Side-chain edits in a minibinder against an HPt domain-containing protein

The target was an HPt domain-containing protein from Rhodobacterales, and the sequence used may represent a single domain of it. Its binding site was a mostly helical surface, where small and nonpolar residues lay among several arginines, a glutamate and a histidine.

Target sequence: MNPAPLCTLFNTLADHDAEDIVCRALQDIAIKLDHLQTSRRIGAFSEIPAPAKRMGAIADQIGLTEVALVARHTATAAEMRCGVALGATIARLERAFDAAVSHVWDFRDYA

The starting design was a helical minibinder of 66 residues: SEELYERGYEVVYRAIRDDPRLFDKLLEIGHETGDILRQFKQLAELIENPEIKAELEEVIEKLEAQ

This is the structural model for those sequences.
Amino acid sequence: MNPAPLCTLFNTLADHDAEDIVCRALQDIAIKLDHLQTSRRIGAFSEIPAPAKRMGAIADQIGLTEVALVARHTATAAEMRCGVALGATIARLERAFDAAVSHVWDFRDYA
Amino acid sequence: SEELYERGYEVVYRAIRDDPRLFDKLLEIGHETGDILRQFKQLAELIENPEIKAELEEVIEKLEAQ
Repeated sequence: MNPAPLCTLFNTLADHDAEDIVCRALQDIAIKLDHLQTSRRIGAFSEIPAPAKRMGAIADQIGLTEVALVARHTATAAEMRCGVALGATIARLERAFDAAVSHVWDFRDYA
Repeated sequence: SEELYERGYEVVYRAIRDDPRLFDKLLEIGHETGDILRQFKQLAELIENPEIKAELEEVIEKLEAQ
């Protein structure tokens, strides 16, 4: 994780405004992750690259650097229609997001 | 089981992070649909990092024992 984007939000906005931005970003990522999982399950690989890339952009905005990286790998795996790579990247994406949510809550508690 | 396949996927991703050239090779061998275990075996042969290689081989052995 890169802490700079979260530090900037909490240093420049009221706490509730910064929290609202972060919570909306996390919710948007979670919705997109569910979409990726469903699309993989039903074999709709063409539905994966765009939301994966958007997820990566949102993750970068709040410093979730591993989520952003893995989201790019997920998009590439889907574009190439590689089932093992897609399975590996989505499995990692799920775990990276879960860890990131826990870390964001820990950061907020210290700030 | 699904848990063992998920462990295999995690090891594969760590292998890709350790050696990015493996992602291109995985994309080449992964165009086949179906046999994930065969693809794990092919990738294990290509992994140079001995710790990561051993982790994938352990997953493969457990999947074969089912």

Every structure and outcome described here was computed, and no binding was measured. Each candidate carried one edit and was compared with the reference, meaning the best design up to that point. The starting design served as the first reference.

The first candidate carried R17L, in helix 1 of the binder, where Arg17 formed a salt bridge with the target's Glu66 and rested against its Leu69. In silico, the candidate was about level with the reference. The leucine could not be placed reliably, so its contacts offered no explanation, although the tie suggested that the salt bridge brought little net benefit. The edit was not kept.

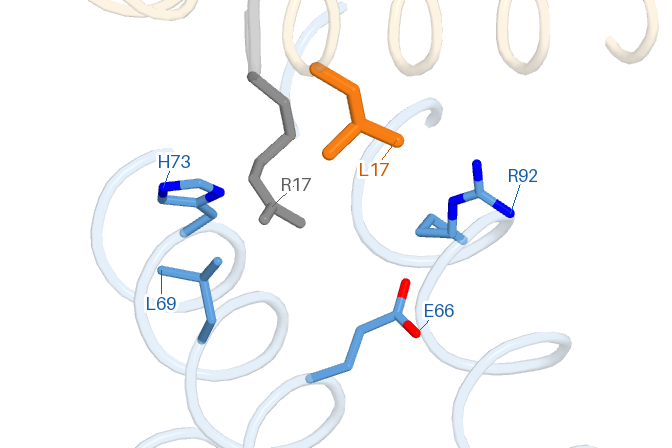
The R17L edit, with the old side chain in gray, the new one in orange, and target residues Glu66, Leu69, His73 and Arg92 in blue. In every panel, a dashed line is a polar contact in that particular model; the text counts only contacts that most of the models share.

In helix 2, H31Q replaced a binder histidine that only grazed the target's Met80. This candidate outperformed the reference in silico. The new Gln31 lay against Met80 and made a hydrogen bond to its backbone. Glutamine carries an amide on a flexible arm, which probably let it reach a backbone group that the stiffer histidine ring could not. The candidate became the reference.

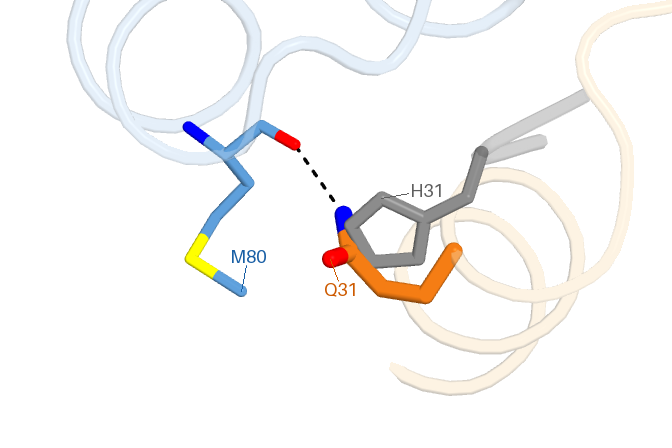
The H31Q edit beside the target's Met80.

The edit Q39L fell in helix 3, where the binder's Gln39 leaned on the target's Val84. The result was a large predicted loss, and the glutamine was retained. No dependable model of the complex emerged. Leucine might seem a natural partner for valine, but it cannot form side-chain hydrogen bonds, and the loss suggested that the polar end of the glutamine mattered here.

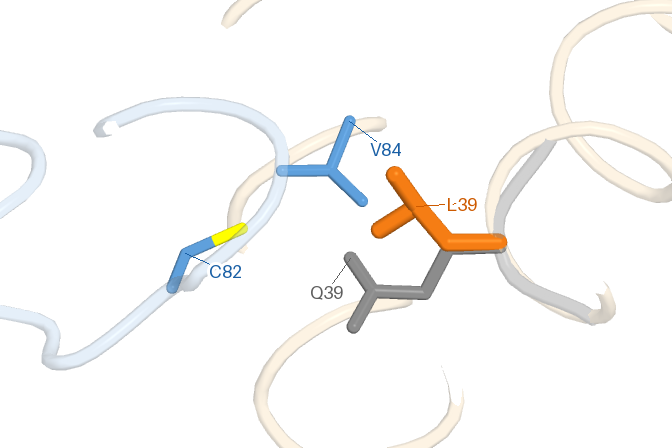
The Q39L variant laid onto the reference pose, with target residues Cys82 and Val84.

With F23Y, a hydroxyl was added to the binder's Phe23, a helix 2 residue whose ring sat against the target's His73 and Thr76. Predicted performance was essentially unchanged. Tyr23 made a hydrogen bond to the backbone of the target's His73 and contacted its Thr89. Elsewhere, the binder's Glu2 gained a salt bridge with the target's Arg40, and the binder's Tyr13 met the target's Arg95. The binder's Arg17 lost its salt bridge to the target's Glu66 but also escaped the like charge of the target's Arg92. These changes may have roughly cancelled, and the reference kept phenylalanine.

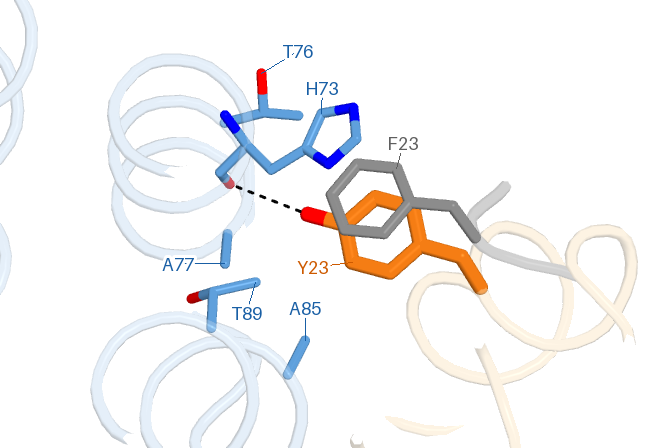
The F23Y edit among target residues His73, Thr76, Ala77, Ala85 and Thr89.

At the same binder position, F23V exchanged the ring that touched the target's His73 and Thr76 for a short, branched side chain. The candidate underperformed by a wide margin in silico and was set aside. Its placement on the target was uncertain. Valine is nonpolar, but it probably lacked the reach and flat surface that phenylalanine and tyrosine shared, and it is also less favorable in a helix.

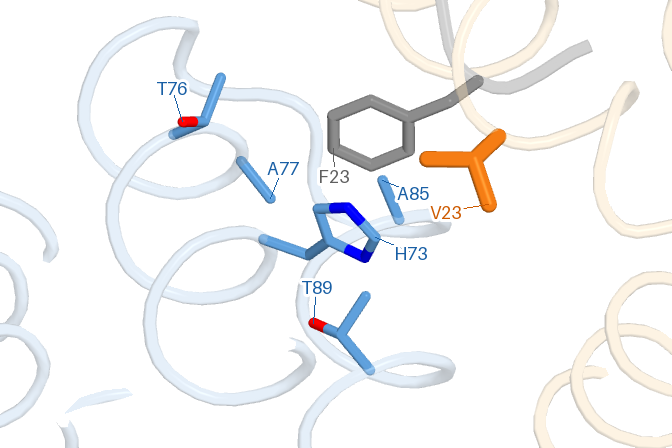
The F23V edit, shown with the target's His73, Thr76, Ala77, Ala85 and Thr89.

One turn along helix 2, L27V shortened the binder's Leu27, which lay against the target's Met80. A predicted loss followed, so leucine stayed. The model gave no trustworthy contacts for the valine. Being one carbon smaller and branched closer to the backbone, it may have fallen short of the methionine or sat less comfortably in the helix.

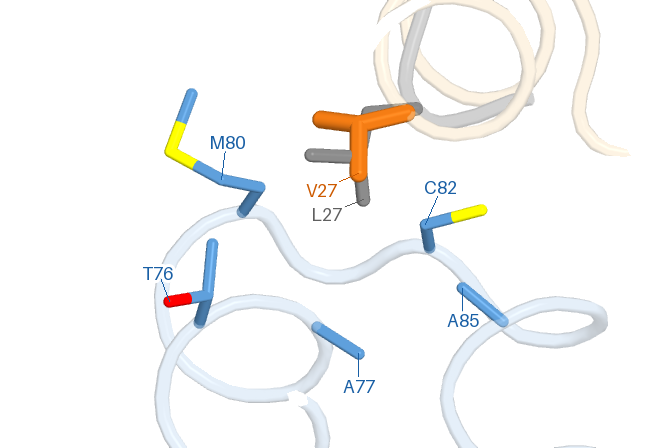
The L27V edit near target residues Thr76, Ala77, Met80, Cys82 and Ala85.

Another candidate, F23K, put lysine in place of the binder ring that covered the target's His73 and Thr76. It brought a large predicted loss and was dropped. No bound arrangement could be assigned with confidence. A flexible chain is a poor substitute for an aromatic face, and partly burying its positive charge would probably have added a cost. Of the residues tried at this position, only tyrosine matched phenylalanine.

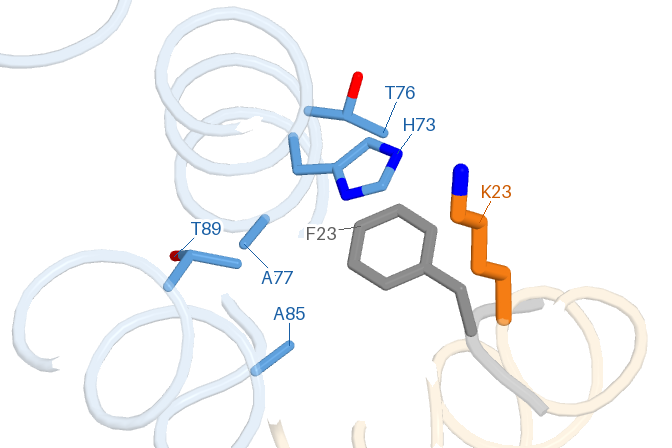
The F23K variant superimposed on the reference pose, with target residues His73, Thr76, Ala77, Ala85 and Thr89.

In helix 1, Y9W enlarged the binder's Tyr9, which lay across the target's Val84, Gly87 and Ala88. In silico, this candidate greatly underperformed the reference, which therefore stood. The position of the tryptophan was left unresolved. Glycine and alanine leave a shallow hollow on a helix where a ring can lie close to the backbone, and the wider double ring may not have fitted it. Losing the tyrosine hydroxyl could also have contributed.

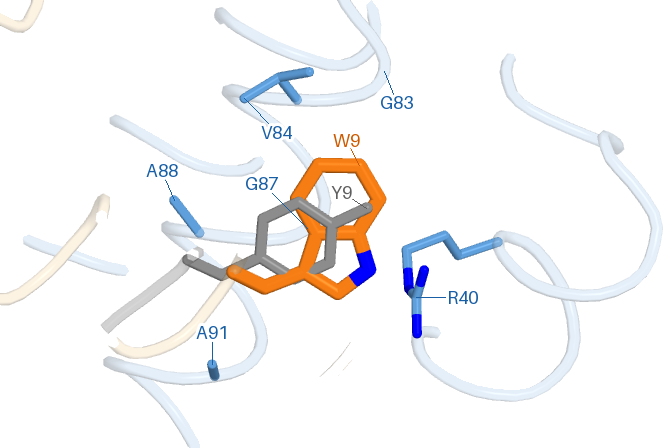
The Y9W edit with target residues Arg40, Gly83, Val84, Gly87, Ala88 and Ala91.

The edit F40W changed the binder's Phe40, in helix 3, whose target partner was Val84. The predicted loss was large, and the edit was discarded. The prediction did not settle on a reliable complex. Because several binder side chains converged on that valine, a bigger ring may have crowded its neighbors or disturbed the packing of the binder's own helices.

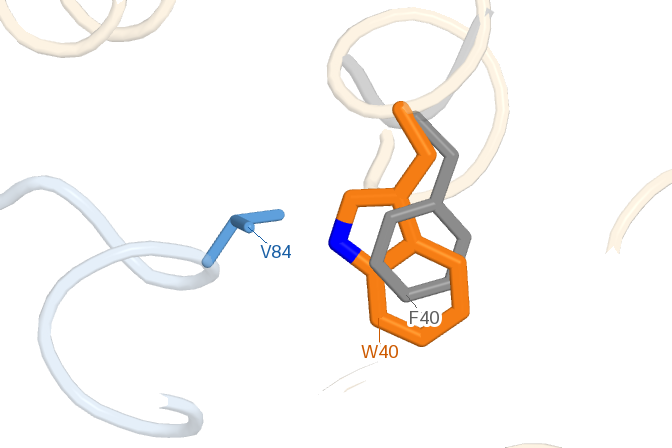
The F40W variant laid onto the reference pose beside the target's Val84.

In L26Y, tyrosine replaced the binder's Leu26, a helix 2 residue in contact with the target's Cys82, Val84 and Ala85. The candidate underperformed heavily in silico and was not carried forward. Its contacts could not be read with any assurance. The leucine had occupied a compact, nonpolar patch, which plausibly had neither room for a long, rigid ring nor a partner for its hydroxyl.

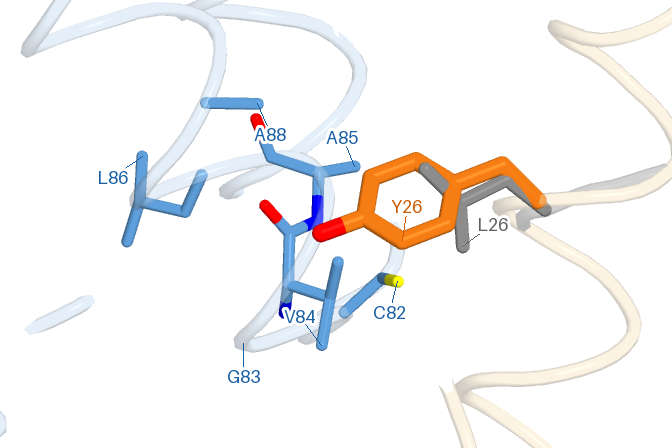
The L26Y variant overlaid on the reference pose, with target residues including Cys82, Val84, Ala85 and Ala88.

The edit Y9T put a small polar residue where the binder's Tyr9 had spanned the target's Val84, Gly87 and Ala88. It produced a predicted loss, leaving the reference as it was. How this candidate would sit on the target remained unclear. Threonine has a hydroxyl but probably could not cover the surface beneath the ring. Together with the tryptophan result, this pointed to a position suited to the size and shape of tyrosine.

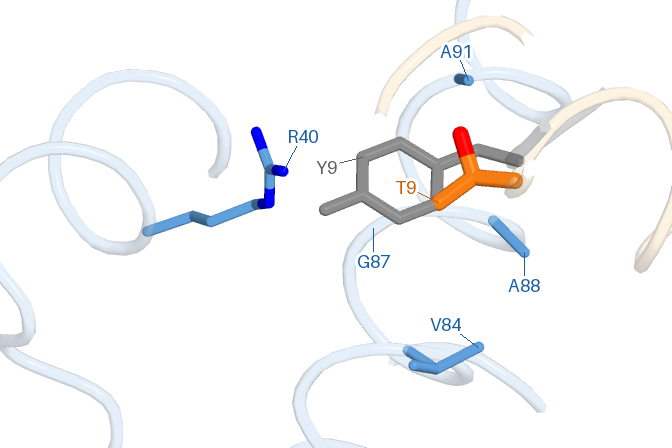
The Y9T edit with the target's Arg40, Val84, Gly87, Ala88 and Ala91.

With G30I, a side chain was added at the binder's Gly30, in helix 2, which made only glancing contact with the target's Cys82. The outcome was a large predicted loss, and glycine was retained. No credible bound structure was obtained. Glycine may have allowed the helix to pass close to the target's loop, in which case a bulky isoleucine would have held the two apart. A sparse contact need not mean that there is space to fill.

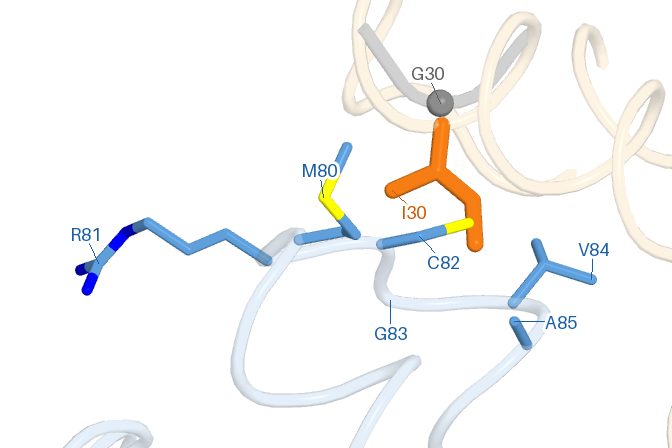
The G30I variant placed on the reference pose, with the target's Met80 through Ala85.

The edit Q31S shortened the binder's Gln31, which touched the target's Met80 and was hydrogen-bonded to its backbone. This candidate underperformed in silico and was passed over. Ser31 made neither contact and merely brushed the target's Arg81. Serine can form hydrogen bonds, but it was apparently too short to make this one.

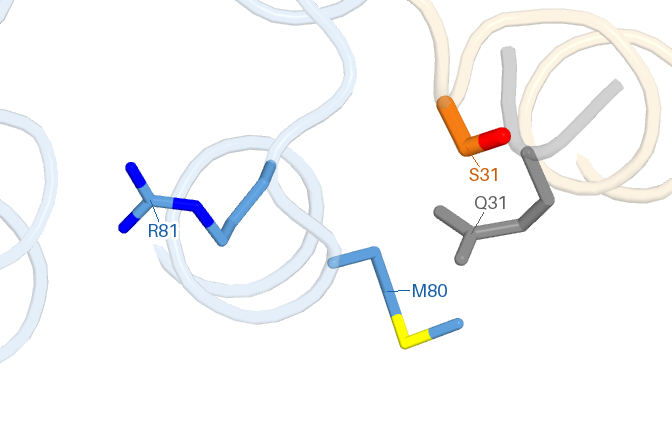
The Q31S edit beside target residues Met80 and Arg81.

In Q31W, the same binder glutamine, with its packing and backbone hydrogen bond at the target's Met80, gave way to tryptophan. A large predicted loss resulted, and Gln31 remained. The new ring had no well-defined place at the interface. Since histidine, serine and tryptophan all fared worse than glutamine, the position seemed to favor a slender side chain that could carry a polar group the necessary distance.

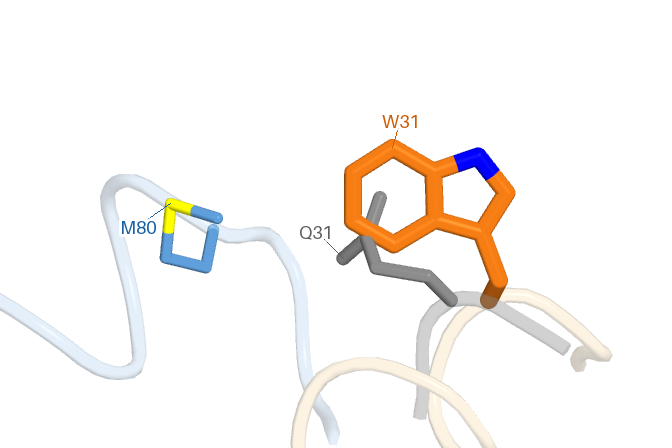
The Q31W edit next to the target's Met80.

Back in helix 1, R17Q replaced the binder's Arg17, which in the reference formed a salt bridge with the target's Glu66 while lying close to its positively charged Arg92. The candidate outperformed the reference by a wide margin in silico. Gln17 only lightly touched either target residue. Relief of charge repulsion may have outweighed the lost salt bridge, but leucine had also removed the charge, without a gain. A neutral polar group perhaps suited these charged surroundings better than a hydrocarbon, though the leucine had been tested before H31Q was present. The design with both H31Q and R17Q became the reference.

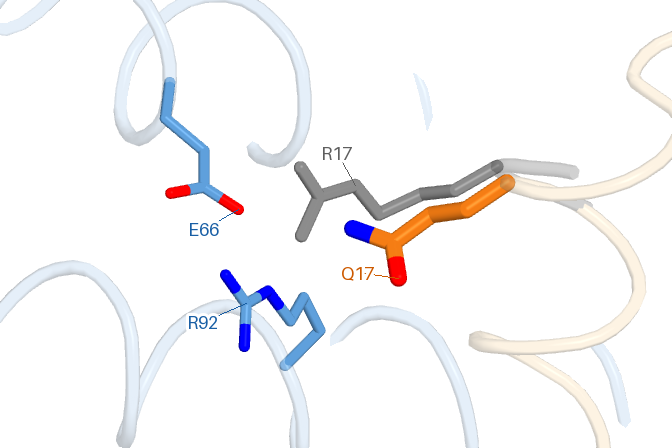
The R17Q edit with target residues Glu66 and Arg92.

In helix 3, I36E placed a glutamate where the binder's Ile36 rested on the target's Gly83 and Val84. The result was a predicted gain. Glu36 touched the same target residues, so the contacts did not explain the difference. Its methylene groups may have preserved the packing while the carboxylate faced water, and glutamate generally suits a helix well. The edit was carried forward into the reference alongside H31Q and R17Q.

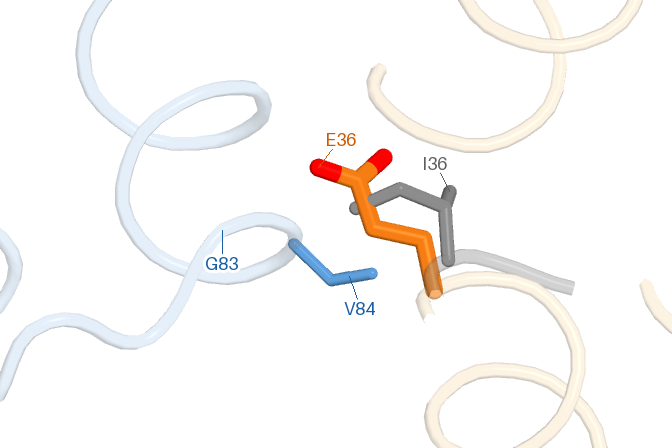
The I36E edit beside the target's Gly83 and Val84.

The edit L26K introduced lysine at the binder's Leu26, which still nestled against the target's Cys82, Val84 and Ala85. In silico, the candidate underperformed severely, and the edit was not adopted. The modelled complex was too uncertain to yield contacts. A charged amine would probably have had to shed water with no acidic partner to compensate. As with tyrosine, the result fitted a patch that preferred a compact, wholly nonpolar side chain.

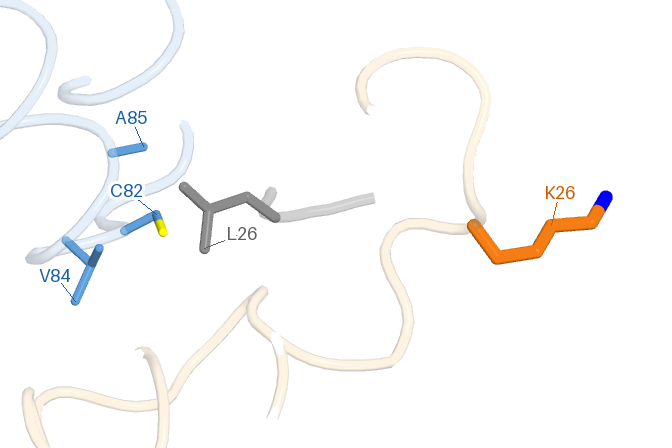
The L26K variant laid onto the reference pose, with target residues Cys82, Val84 and Ala85.

The best design of the series combined R17Q, H31Q and I36E. It greatly outperformed the starting design in silico, and its interface was predicted with confidence.

Final sequence: SEELYERGYEVVYRAIQDDPRLFDKLLEIGQETGDELRQFKQLAELIENPEIKAELEEVIEKLEAQ

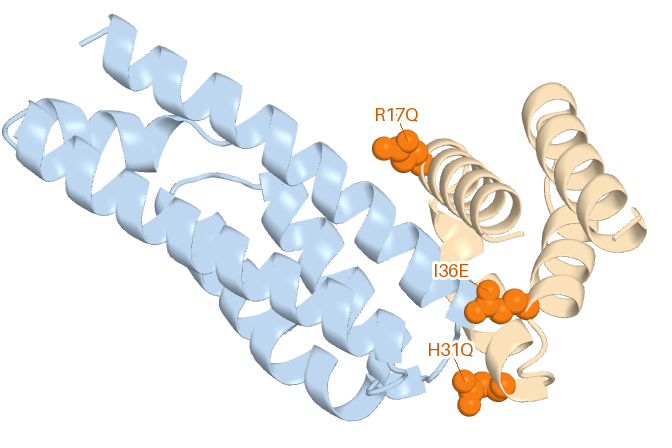
The whole final complex, with the target in pale blue, the binder in pale orange, and the side chains that differ from the start as orange spheres.

The predictions favored a binder that enclosed the target's Val84 and covered the small residues around it. In the final model, the binder's Tyr9, Val12, Leu26, Glu36, Gln39 and Phe40 all touched that valine. Gln39 also made a hydrogen bond to its backbone, and Tyr9 made one to the target's Arg40, which may help explain the predicted losses on replacing them. Further along the site, the predictions favored a single aromatic ring at binder position 23 against the target's His73 and Thr76, with leucine at 27 and glutamine at 31 to engage the target's Met80. The binder's Tyr13 lay against the target's Val70, Ala88, Thr89 and Arg92, and the binder's Glu10 paired with the target's Arg95, but these positions, like 12, were not varied.

At binder position 17, the preference was for a neutral, polar side chain, even at the price of a salt bridge, and at 36 glutamate was favored over isoleucine. The predictions argued against added bulk at binder positions 9, 26, 30, 31 and 40, shorter side chains at 9, 23, 27 and 31, lysine at 23 or 26, and a nonpolar replacement for the amide at 39. Overall, they favored closely fitted nonpolar packing, supported by polar side chains long enough to reach the target's backbone.